The target is TusC, a subunit of a bacterial sulfurtransferase complex. Its sequence is: MKKIAIVITSPPHGTAKGREALDAALSLSDLNEVSLFFIGDGIYHLLPNQQPDKILARDYIVTFGVLELYDIEQCYICENDMINLPEGNRVIPVITLDQNTFSLKLHQSDHILTF

The site combines a helical face, running from Lys17 to Leu28, with the target's last strand, His111 to Phe115, and offers hydrophobic side chains, charged groups and an exposed strand backbone.

The starting design is a 94-residue minibinder: GLSEDEIRDIIIEVFQIIIELADEVEDIDEDAAQELADELEELLQDIADEYDVEVTLTVRYIPPNEEPDFGDPDPNTYQIYFNGPIFAFSISPR

Predicted starting complex, target first:
Amino acid sequence: MKKIAIVITSPPHGTAKGREALDAALSLSDLNEVSLFFIGDGIYHLLPNQQPDKILARDYIVTFGVLELYDIEQCYICENDMINLPEGNRVIPVITLDQNTFSLKLHQSDHILTF
Amino acid sequence: GLSEDEIRDIIIEVFQIIIELADEVEDIDEDAAQELADELEELLQDIADEYDVEVTLTVRYIPPNEEPDFGDPDPNTYQIYFNGPIFAFSISPR
Repeated sequence: MKKIAIVITSPPHGTAKGREALDAALSLSDLNEVSLFFIGDGIYHLLPNQQPDKILARDYIVTFGVLELYDIEQCYICENDMINLPEGNRVIPVITLDQNTFSLKLHQSDHILTF
Repeated sequence: GLSEDEIRDIIIEVFQIIIELADEVEDIDEDAAQELADELEELLQDIADEYDVEVTLTVRYIPPNEEPDFGDPDPNTYQIYFNGPIFAFSISPR
């Protein structure tokens, strides 16, 4: 078993990288301990998203909300980035860490994948 | 051409191949990182041929206990850090 960190830096729109990161997290969680780290534009994945409006529901059904079903509970954001998010509900529970703890958790991982 | 689903499947397959090979090496030093990159490049060429895509792979080595610097990622480049090597790959249609 390895500790795998998935770092999401890309925004939720205009790129498929967020979706790719989610699928990687789900695929790797079977044999590994997976944690997600949201930084930069990646933090905006945490905002409520009305993308259920893809009415044809093509690959949309897989959202960050499914992480709980795979027992992926280690989702982190740095407190410095929290000030960049509007008030309101988050799509998933996230653990807010100070900058030093965020960095320590990231570097305690065996593998860091960036998206 | 390739659909978004197909590209996503290839990306995940590449990550899994890299993880499987690298996890068999307990501590990857700089020489081992280059040997792994060479072996990975051959395996990824098989994927490139199967899906009619171009795949590139590079490796950088960052000594343990130093902060990894992933650089400024572009939309076509994916990276994985193994506490020493950073493998970076890109997939593009031909």

It meets the site with its first helix, its second strand and nearby loops. All structures and binding effects described here are computational predictions, not experimental measurements. Each step makes one or more substitutions in the parent sequence, meaning the best design so far, and is judged against it.

What follows from Ile7Asn + Ile19Tyr + Glu67His? The combination is predicted to be strongly deleterious. In the binder's first helix, Ile7 only grazes target Glu20 and Ile19 rests against target Leu28 and His111, while loop residue Glu67 hydrogen-bonds to target Ser103 and His107. The variant cannot be placed reliably on the target. Tyrosine may be too bulky at position 19, but any of the substitutions could be responsible.

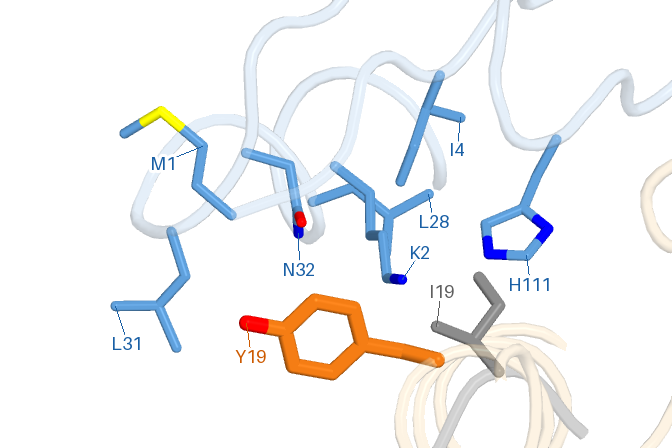
Ile19Tyr is shown near target Lys2, Leu28 and His111, with the old side chain gray, the new one orange and target residues blue. Throughout, dashed lines are the polar contacts of just the one model drawn; some don't hold up in repeat predictions, and the text doesn't count them.

How does Tyr81Ile fare on its own? It is predicted to be highly deleterious. Binder Tyr81, in the second strand, pairs its backbone with that of target Ile112 and also lies against that residue. Isoleucine has the same backbone groups, yet no dependable binding arrangement emerges, which suggests that the side chain helps support the pairing or the binder's own fold.

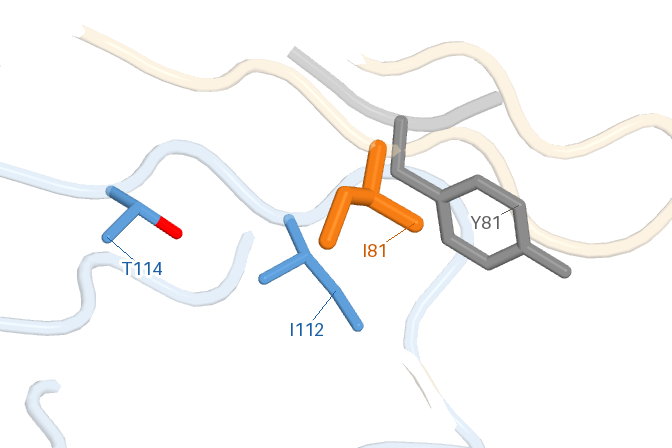
Tyr81Ile appears beside target Ile112 and Thr114.

What is the effect of Ile12Val + Phe15Ile + Tyr81Phe? A large deleterious effect is predicted. From the binder helix, Ile12 contacts target Asp23 and Ala24, and Phe15 contacts target Leu113 and Phe115. Both become smaller, while binder Tyr81 loses its hydroxyl. Poorer hydrophobic filling is a plausible cause, although the complex is too uncertain to reveal new contacts.

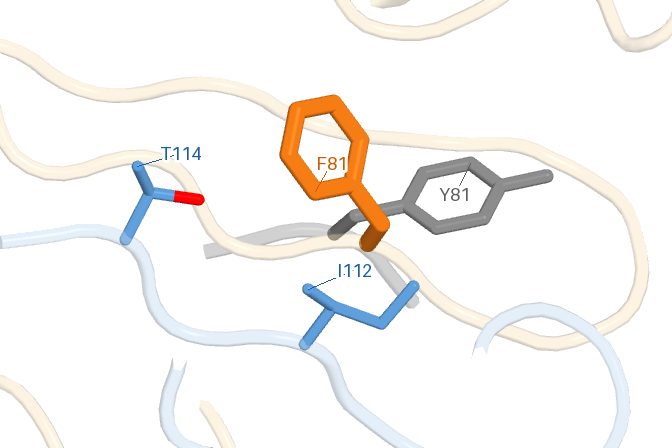
Tyr81Phe is drawn with target Ile112 and Thr114.

What does Ile7Met do? This substitution is predicted to be strongly beneficial, and it enters the parent sequence. Binder Ile7 has only a glancing contact with target Glu20, and methionine has no persistent target contact at all. Elsewhere, binder Asn83 gains a hydrogen bond to the backbone of target Ser109. The local contacts do not explain so large a gain, which may arise indirectly from how the helix settles.

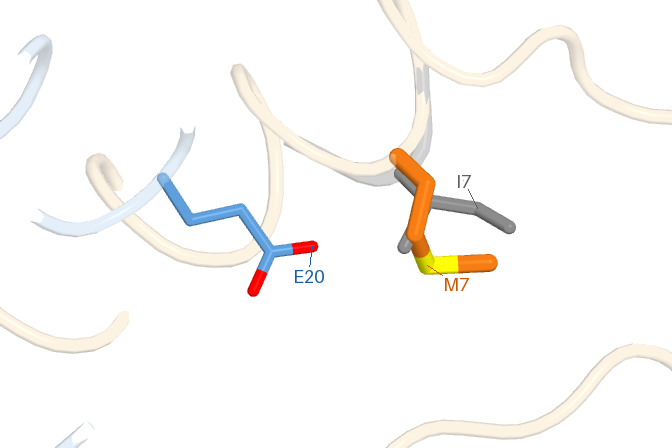
Ile7Met is shown with target Glu20.

How does Ile11Ala + Glu67Ile compare with that parent sequence? The pair is predicted to be severely deleterious. Binder Ile11 sits on the helix against target Glu20, and binder Glu67 now both touches and hydrogen-bonds to target His107. Alanine offers less packing surface and isoleucine has no side-chain hydrogen-bonding group. Either change might matter, but the variant has no trustworthy placement to inspect.

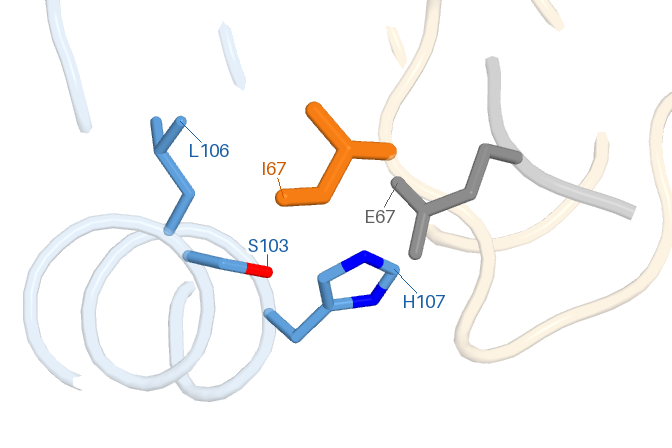
Glu67Ile appears with target Ser103, Leu106 and His107.

What happens with Ile12Gln + Phe15Tyr? The prediction is a strongly deleterious one. The binder adopts a different position: its residue 12 leaves target Asp23 and Ala24 for Ser27, and its residue 15 leaves target Leu113 and Phe115 for Ala24, Ser27 and Leu28. Both substitutions add polar groups to a hydrophobic helix face, and the cost of burying them may disfavor the original fit.

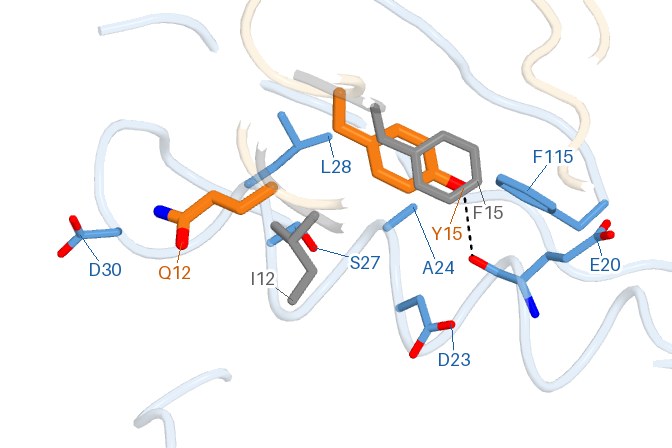
Phe15Tyr and Ile12Gln are shown near target Ala24, Ser27, Leu28 and Phe115, with the old binder overlaid on the new arrangement.

Where does Asp72Glu + Asp74Pro + Phe82His lead? These loop substitutions are predicted to be beneficial, and all are carried forward. Binder His82 keeps phenylalanine's contact with target His111 and adds hydrogen bonds to it and to the backbone of target Asp110, so a polar ring seems to suit this spot. Binder Glu72 reaches target Thr9, though it also approaches the negative target Asp41. Binder Pro74 retains the backbone hydrogen bond to target Lys17 and may stiffen the loop. Elsewhere, binder Asp23 gains a salt bridge to target Lys2, binder Pro73 meets target Thr114, and the bond from binder Asn83 disappears. No single substitution can be given the credit.

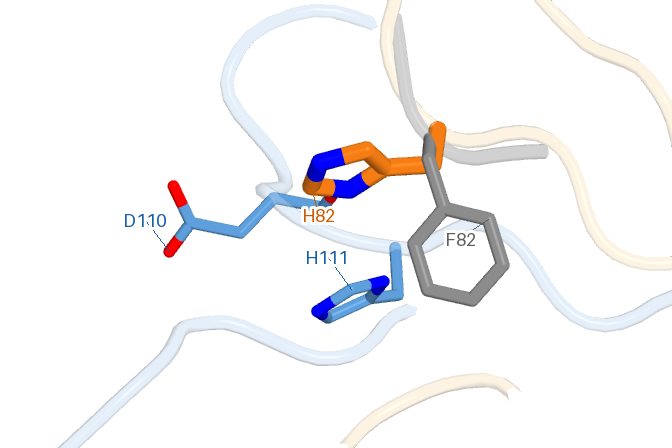
Phe82His is drawn beside target Asp110 and His111.

What comes of Ser3His + Arg8Gln + Thr77Val? The step is predicted to be neutral, so the parent sequence stands. Binder position 3 has no lasting target contact either way. On the binder helix, Gln8 gives up arginine's salt bridge with target Asp23 but replaces an approach between like charges with a hydrogen bond to target Arg19, perhaps an even trade. Binder strand residue 77 bonds to target Lys17 through its backbone, which valine preserves.

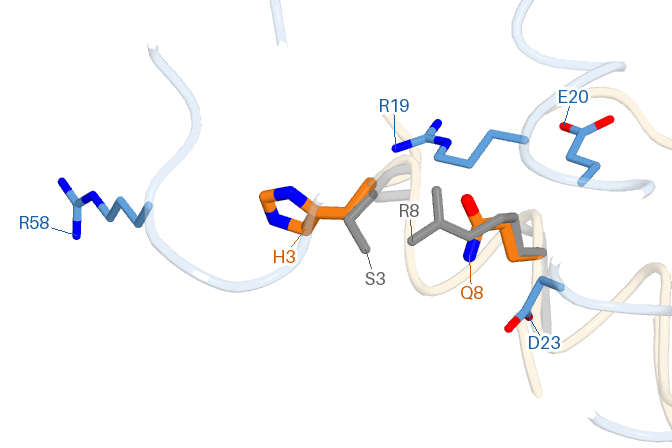
Arg8Gln and Ser3His are shown with target Arg19, Glu20, Asp23 and Arg58.

How does the design respond to Phe15Val + Glu67Met? The change is predicted to be strongly deleterious. Binder Val15 still touches target Leu113 but no longer reaches Phe115, and binder Met67 lies against target His107 without a hydrogen bond. Binder Ile19 picks up a contact with target Leu113. Loss of the aromatic ring is a likely contributor, in keeping with the earlier substitutions at position 15, though none isolates it.

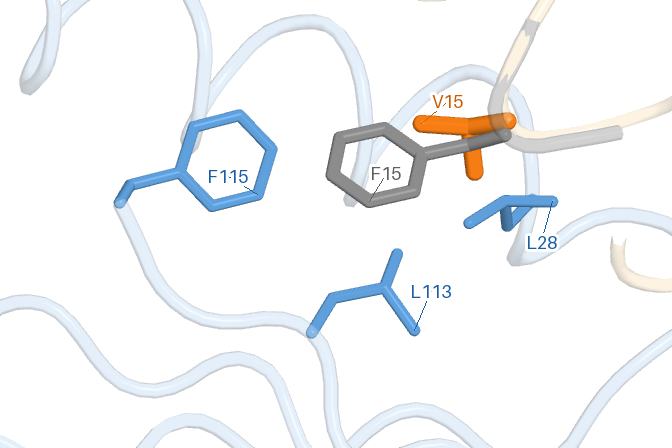
Phe15Val appears among target Leu28, Leu113 and Phe115.

What is the result of Thr77Tyr? A neutral effect is predicted, and threonine stays. Binder Tyr77 makes the same backbone hydrogen bond to target Lys17 as threonine and valine do. The side chain probably matters little because the main chain supplies the interaction.

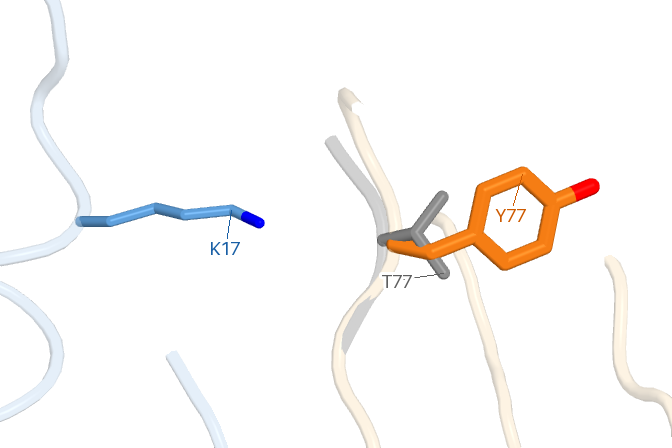
Thr77Tyr is shown next to target Lys17.

What about Phe70Leu + Tyr78Asp + His82Gln? Together they are predicted to be highly deleterious. In the parent sequence, loop residue Phe70 covers target Leu106 and Ile112, and His82 engages target Asp110 and His111. Binder strand residue Tyr78 nestles against target Lys17, Glu20 and Phe115, hydrogen-bonding to Glu20. The variant finds no convincing position. Removing these rings while putting an acid near target Glu20 could account for that, but the effects cannot be separated.

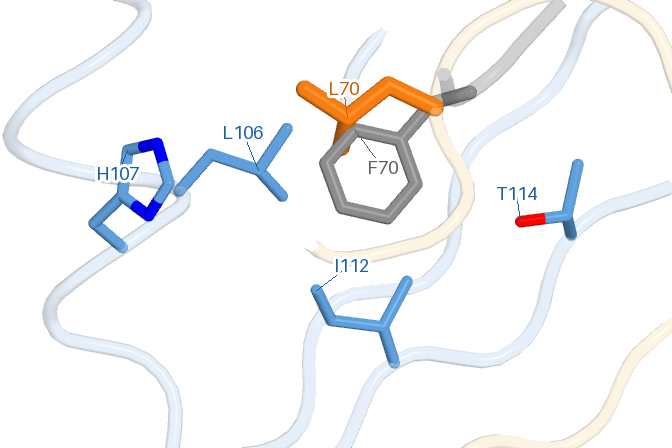
Phe70Leu is drawn with target Leu106, His107, Ile112 and Thr114.

How does Glu72Arg + Pro73Leu turn out? It is predicted to be beneficial and becomes the parent sequence. Binder Glu72 touches target Thr9 and sits near the like-charged Asp41, whereas Arg72 rests on target Pro11 and forms a salt bridge with Asp41. Binder Leu73 contacts target Thr114, as proline does. Turning repulsion into attraction is the most natural explanation, although leucine may contribute too.

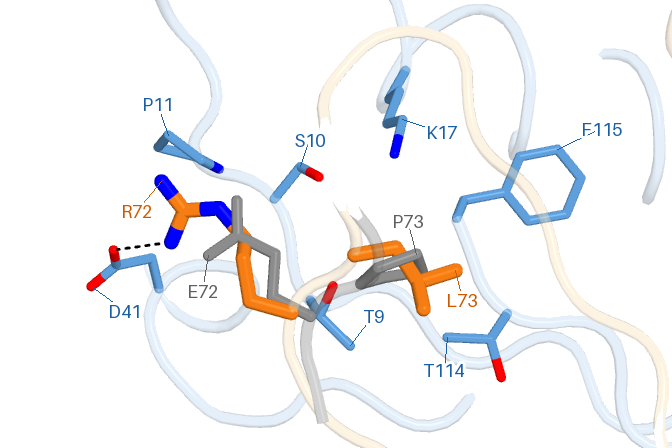
Glu72Arg and Pro73Leu are shown with target Thr9, Pro11, Asp41 and Thr114.

What effect has Gln16Tyr + Glu67Thr + Gln79Asn? The set is predicted to be neutral and is not kept. On the binder helix, Tyr16 retains the hydrogen bond to target Ser27, adds one to its backbone and leans on Ser27 and Leu28. Binder Asn79 keeps the strand pairing with target Thr114 and adds a hydrogen bond to it. Binder Thr67 touches target His107 but no longer bonds to it. Gains and losses may cancel, so extra contacts need not mean a better design.

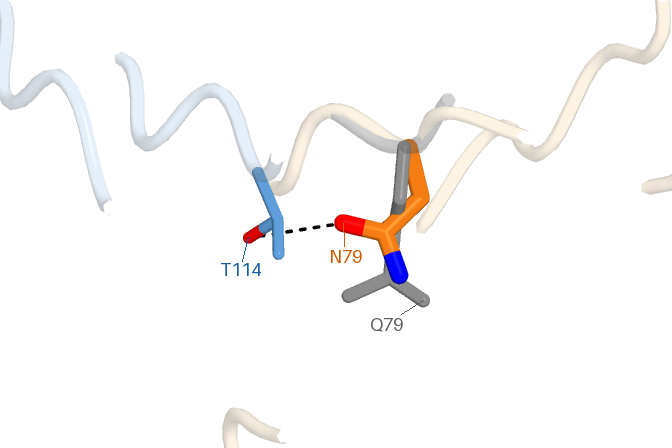
Gln79Asn appears beside target Thr114.

What happens when the only substitution is Ile80Arg? It is predicted to be deleterious. Binder Ile80 projects from the strand onto target His111 and Leu113, whereas arginine merely brushes target Asp110. The binder shifts: its Glu67, Arg72 and Pro74 lose their polar links to target His107, Asp41 and Lys17, respectively, while its Ile19 and Pro75 find new contacts. A long, charged side chain appears ill suited to this hydrophobic position.

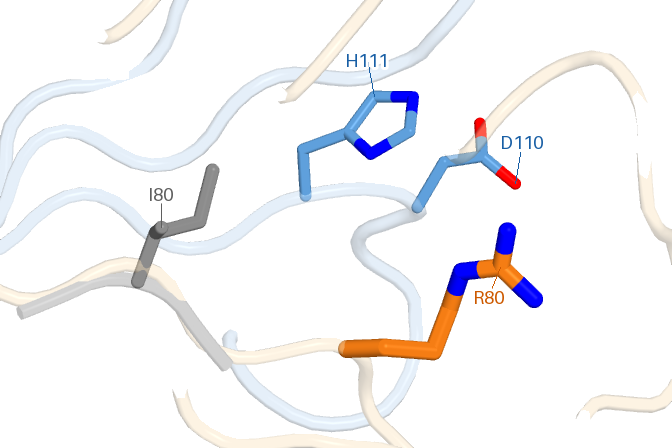
Ile80Arg is shown with target Asp110 and His111, with the old binder superimposed on the new arrangement.

How does Glu67Tyr + Phe70Tyr + Asn76Ser compare? These loop changes are predicted to be neutral, leaving the parent sequence in place. Binder Tyr67 touches target His107 without glutamate's hydrogen bond, but binder Tyr70 supplies one to the same histidine while still covering target Leu106 and Ile112. That may compensate. Binder residue 76 only skims target Lys17 in either form.

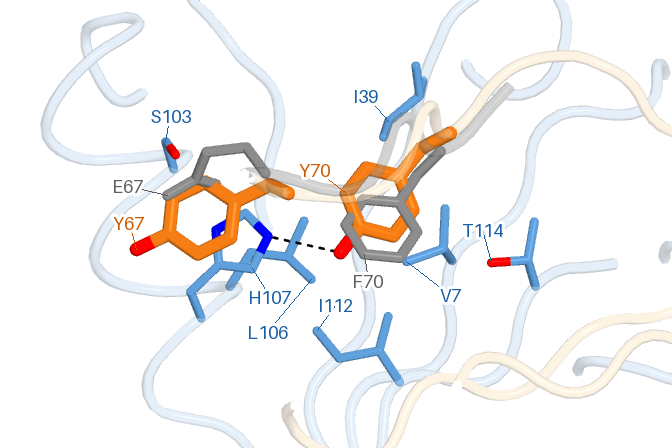
Phe70Tyr and Glu67Tyr are drawn with target Ser103, Leu106, His107 and Ile112.

What does Arg8Asp + Thr77Tyr + Tyr78Gln bring? The predicted effect is strongly deleterious. Binder Asp8 forms a salt bridge with target Arg19, but loses the one with target Asp23 and brings negative charge close to both that residue and Glu20. Binder Gln78 still bonds to target Glu20 and touches Phe115, yet lacks the ring's packing against Lys17 and Glu20. Binder Glu4 gains a salt bridge to target Arg19, while binder Gln16 loses its bond to target Ser27. Since Thr77Tyr alone is predicted to be neutral, positions 8 and 78 are the likelier causes.

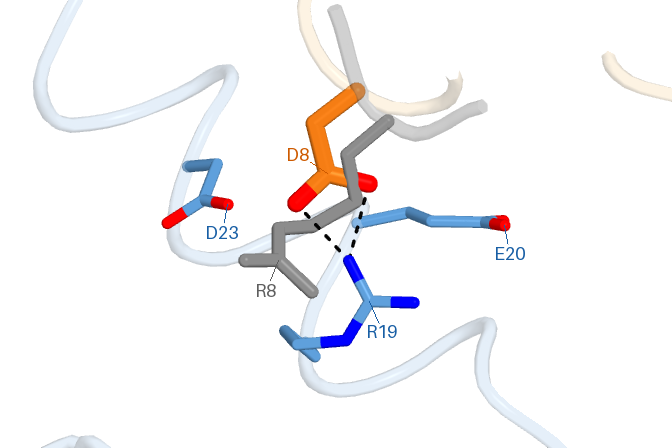
Arg8Asp appears with target Arg19, Glu20 and Asp23.

What is the consequence of Ile11Glu? It is predicted to be severely deleterious. Binder residue 11 still lies against target Glu20, but now sets one acid beside another. Binder Glu67 loses its hydrogen bond to target His107 and binder Ile80 loses contact with target His111, although binder Ile19 reaches target Leu113. Charge repulsion and the loss of a hydrophobic side chain probably unsettle the wider interface.

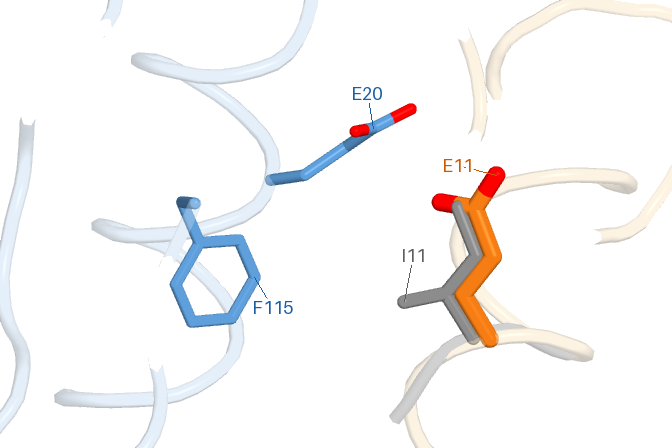
Ile11Glu is shown near target Glu20 and Phe115.

The best design overall carries Ile7Met + Asp72Arg + Pro73Leu + Asp74Pro + Phe82His relative to the start. Together these substitutions are predicted to be strongly beneficial, and the interface is modelled with confidence. Its sequence is: GLSEDEMRDIIIEVFQIIIELADEVEDIDEDAAQELADELEELLQDIADEYDVEVTLTVRYIPPNEEPDFGRLPPNTYQIYHNGPIFAFSISPR

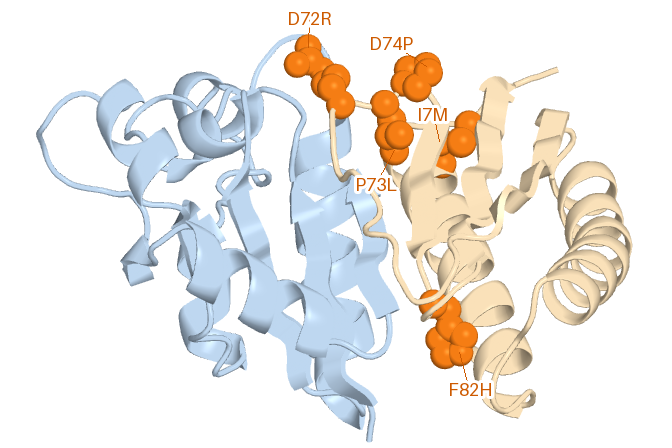
The whole final complex shows the target in pale blue and the binder in pale orange, with side chains that differ from the start as orange spheres.

For this target, the predictions favor a hydrophobic helix face, formed by binder Ile11, Ile12, Phe15 and Ile19, beside a strand whose residues 79 and 81 pair with target Thr114 and Ile112. That binder strand does best with nonpolar Ile80 and with tyrosines at 78 and 81. Single substitutions support Ile11, Ile80 and Tyr81 directly, as they do Met7, whose benefit is unexplained. The evidence for the others comes from combined changes.

Around this center, the predictions favor an aromatic ring at binder position 70, a positive side chain at 72 facing target Asp41, and a hydrogen-bonding ring at 82 beside target His111. Binder position 77 tolerates varied side chains, and 16, 67 and 79 show some latitude. The predictions argue against shrinking the helix's hydrophobic residues or making them polar, stripping rings from the strand, placing a charge at binder position 80, and bringing acidic side chains up to target Glu20 and Asp23.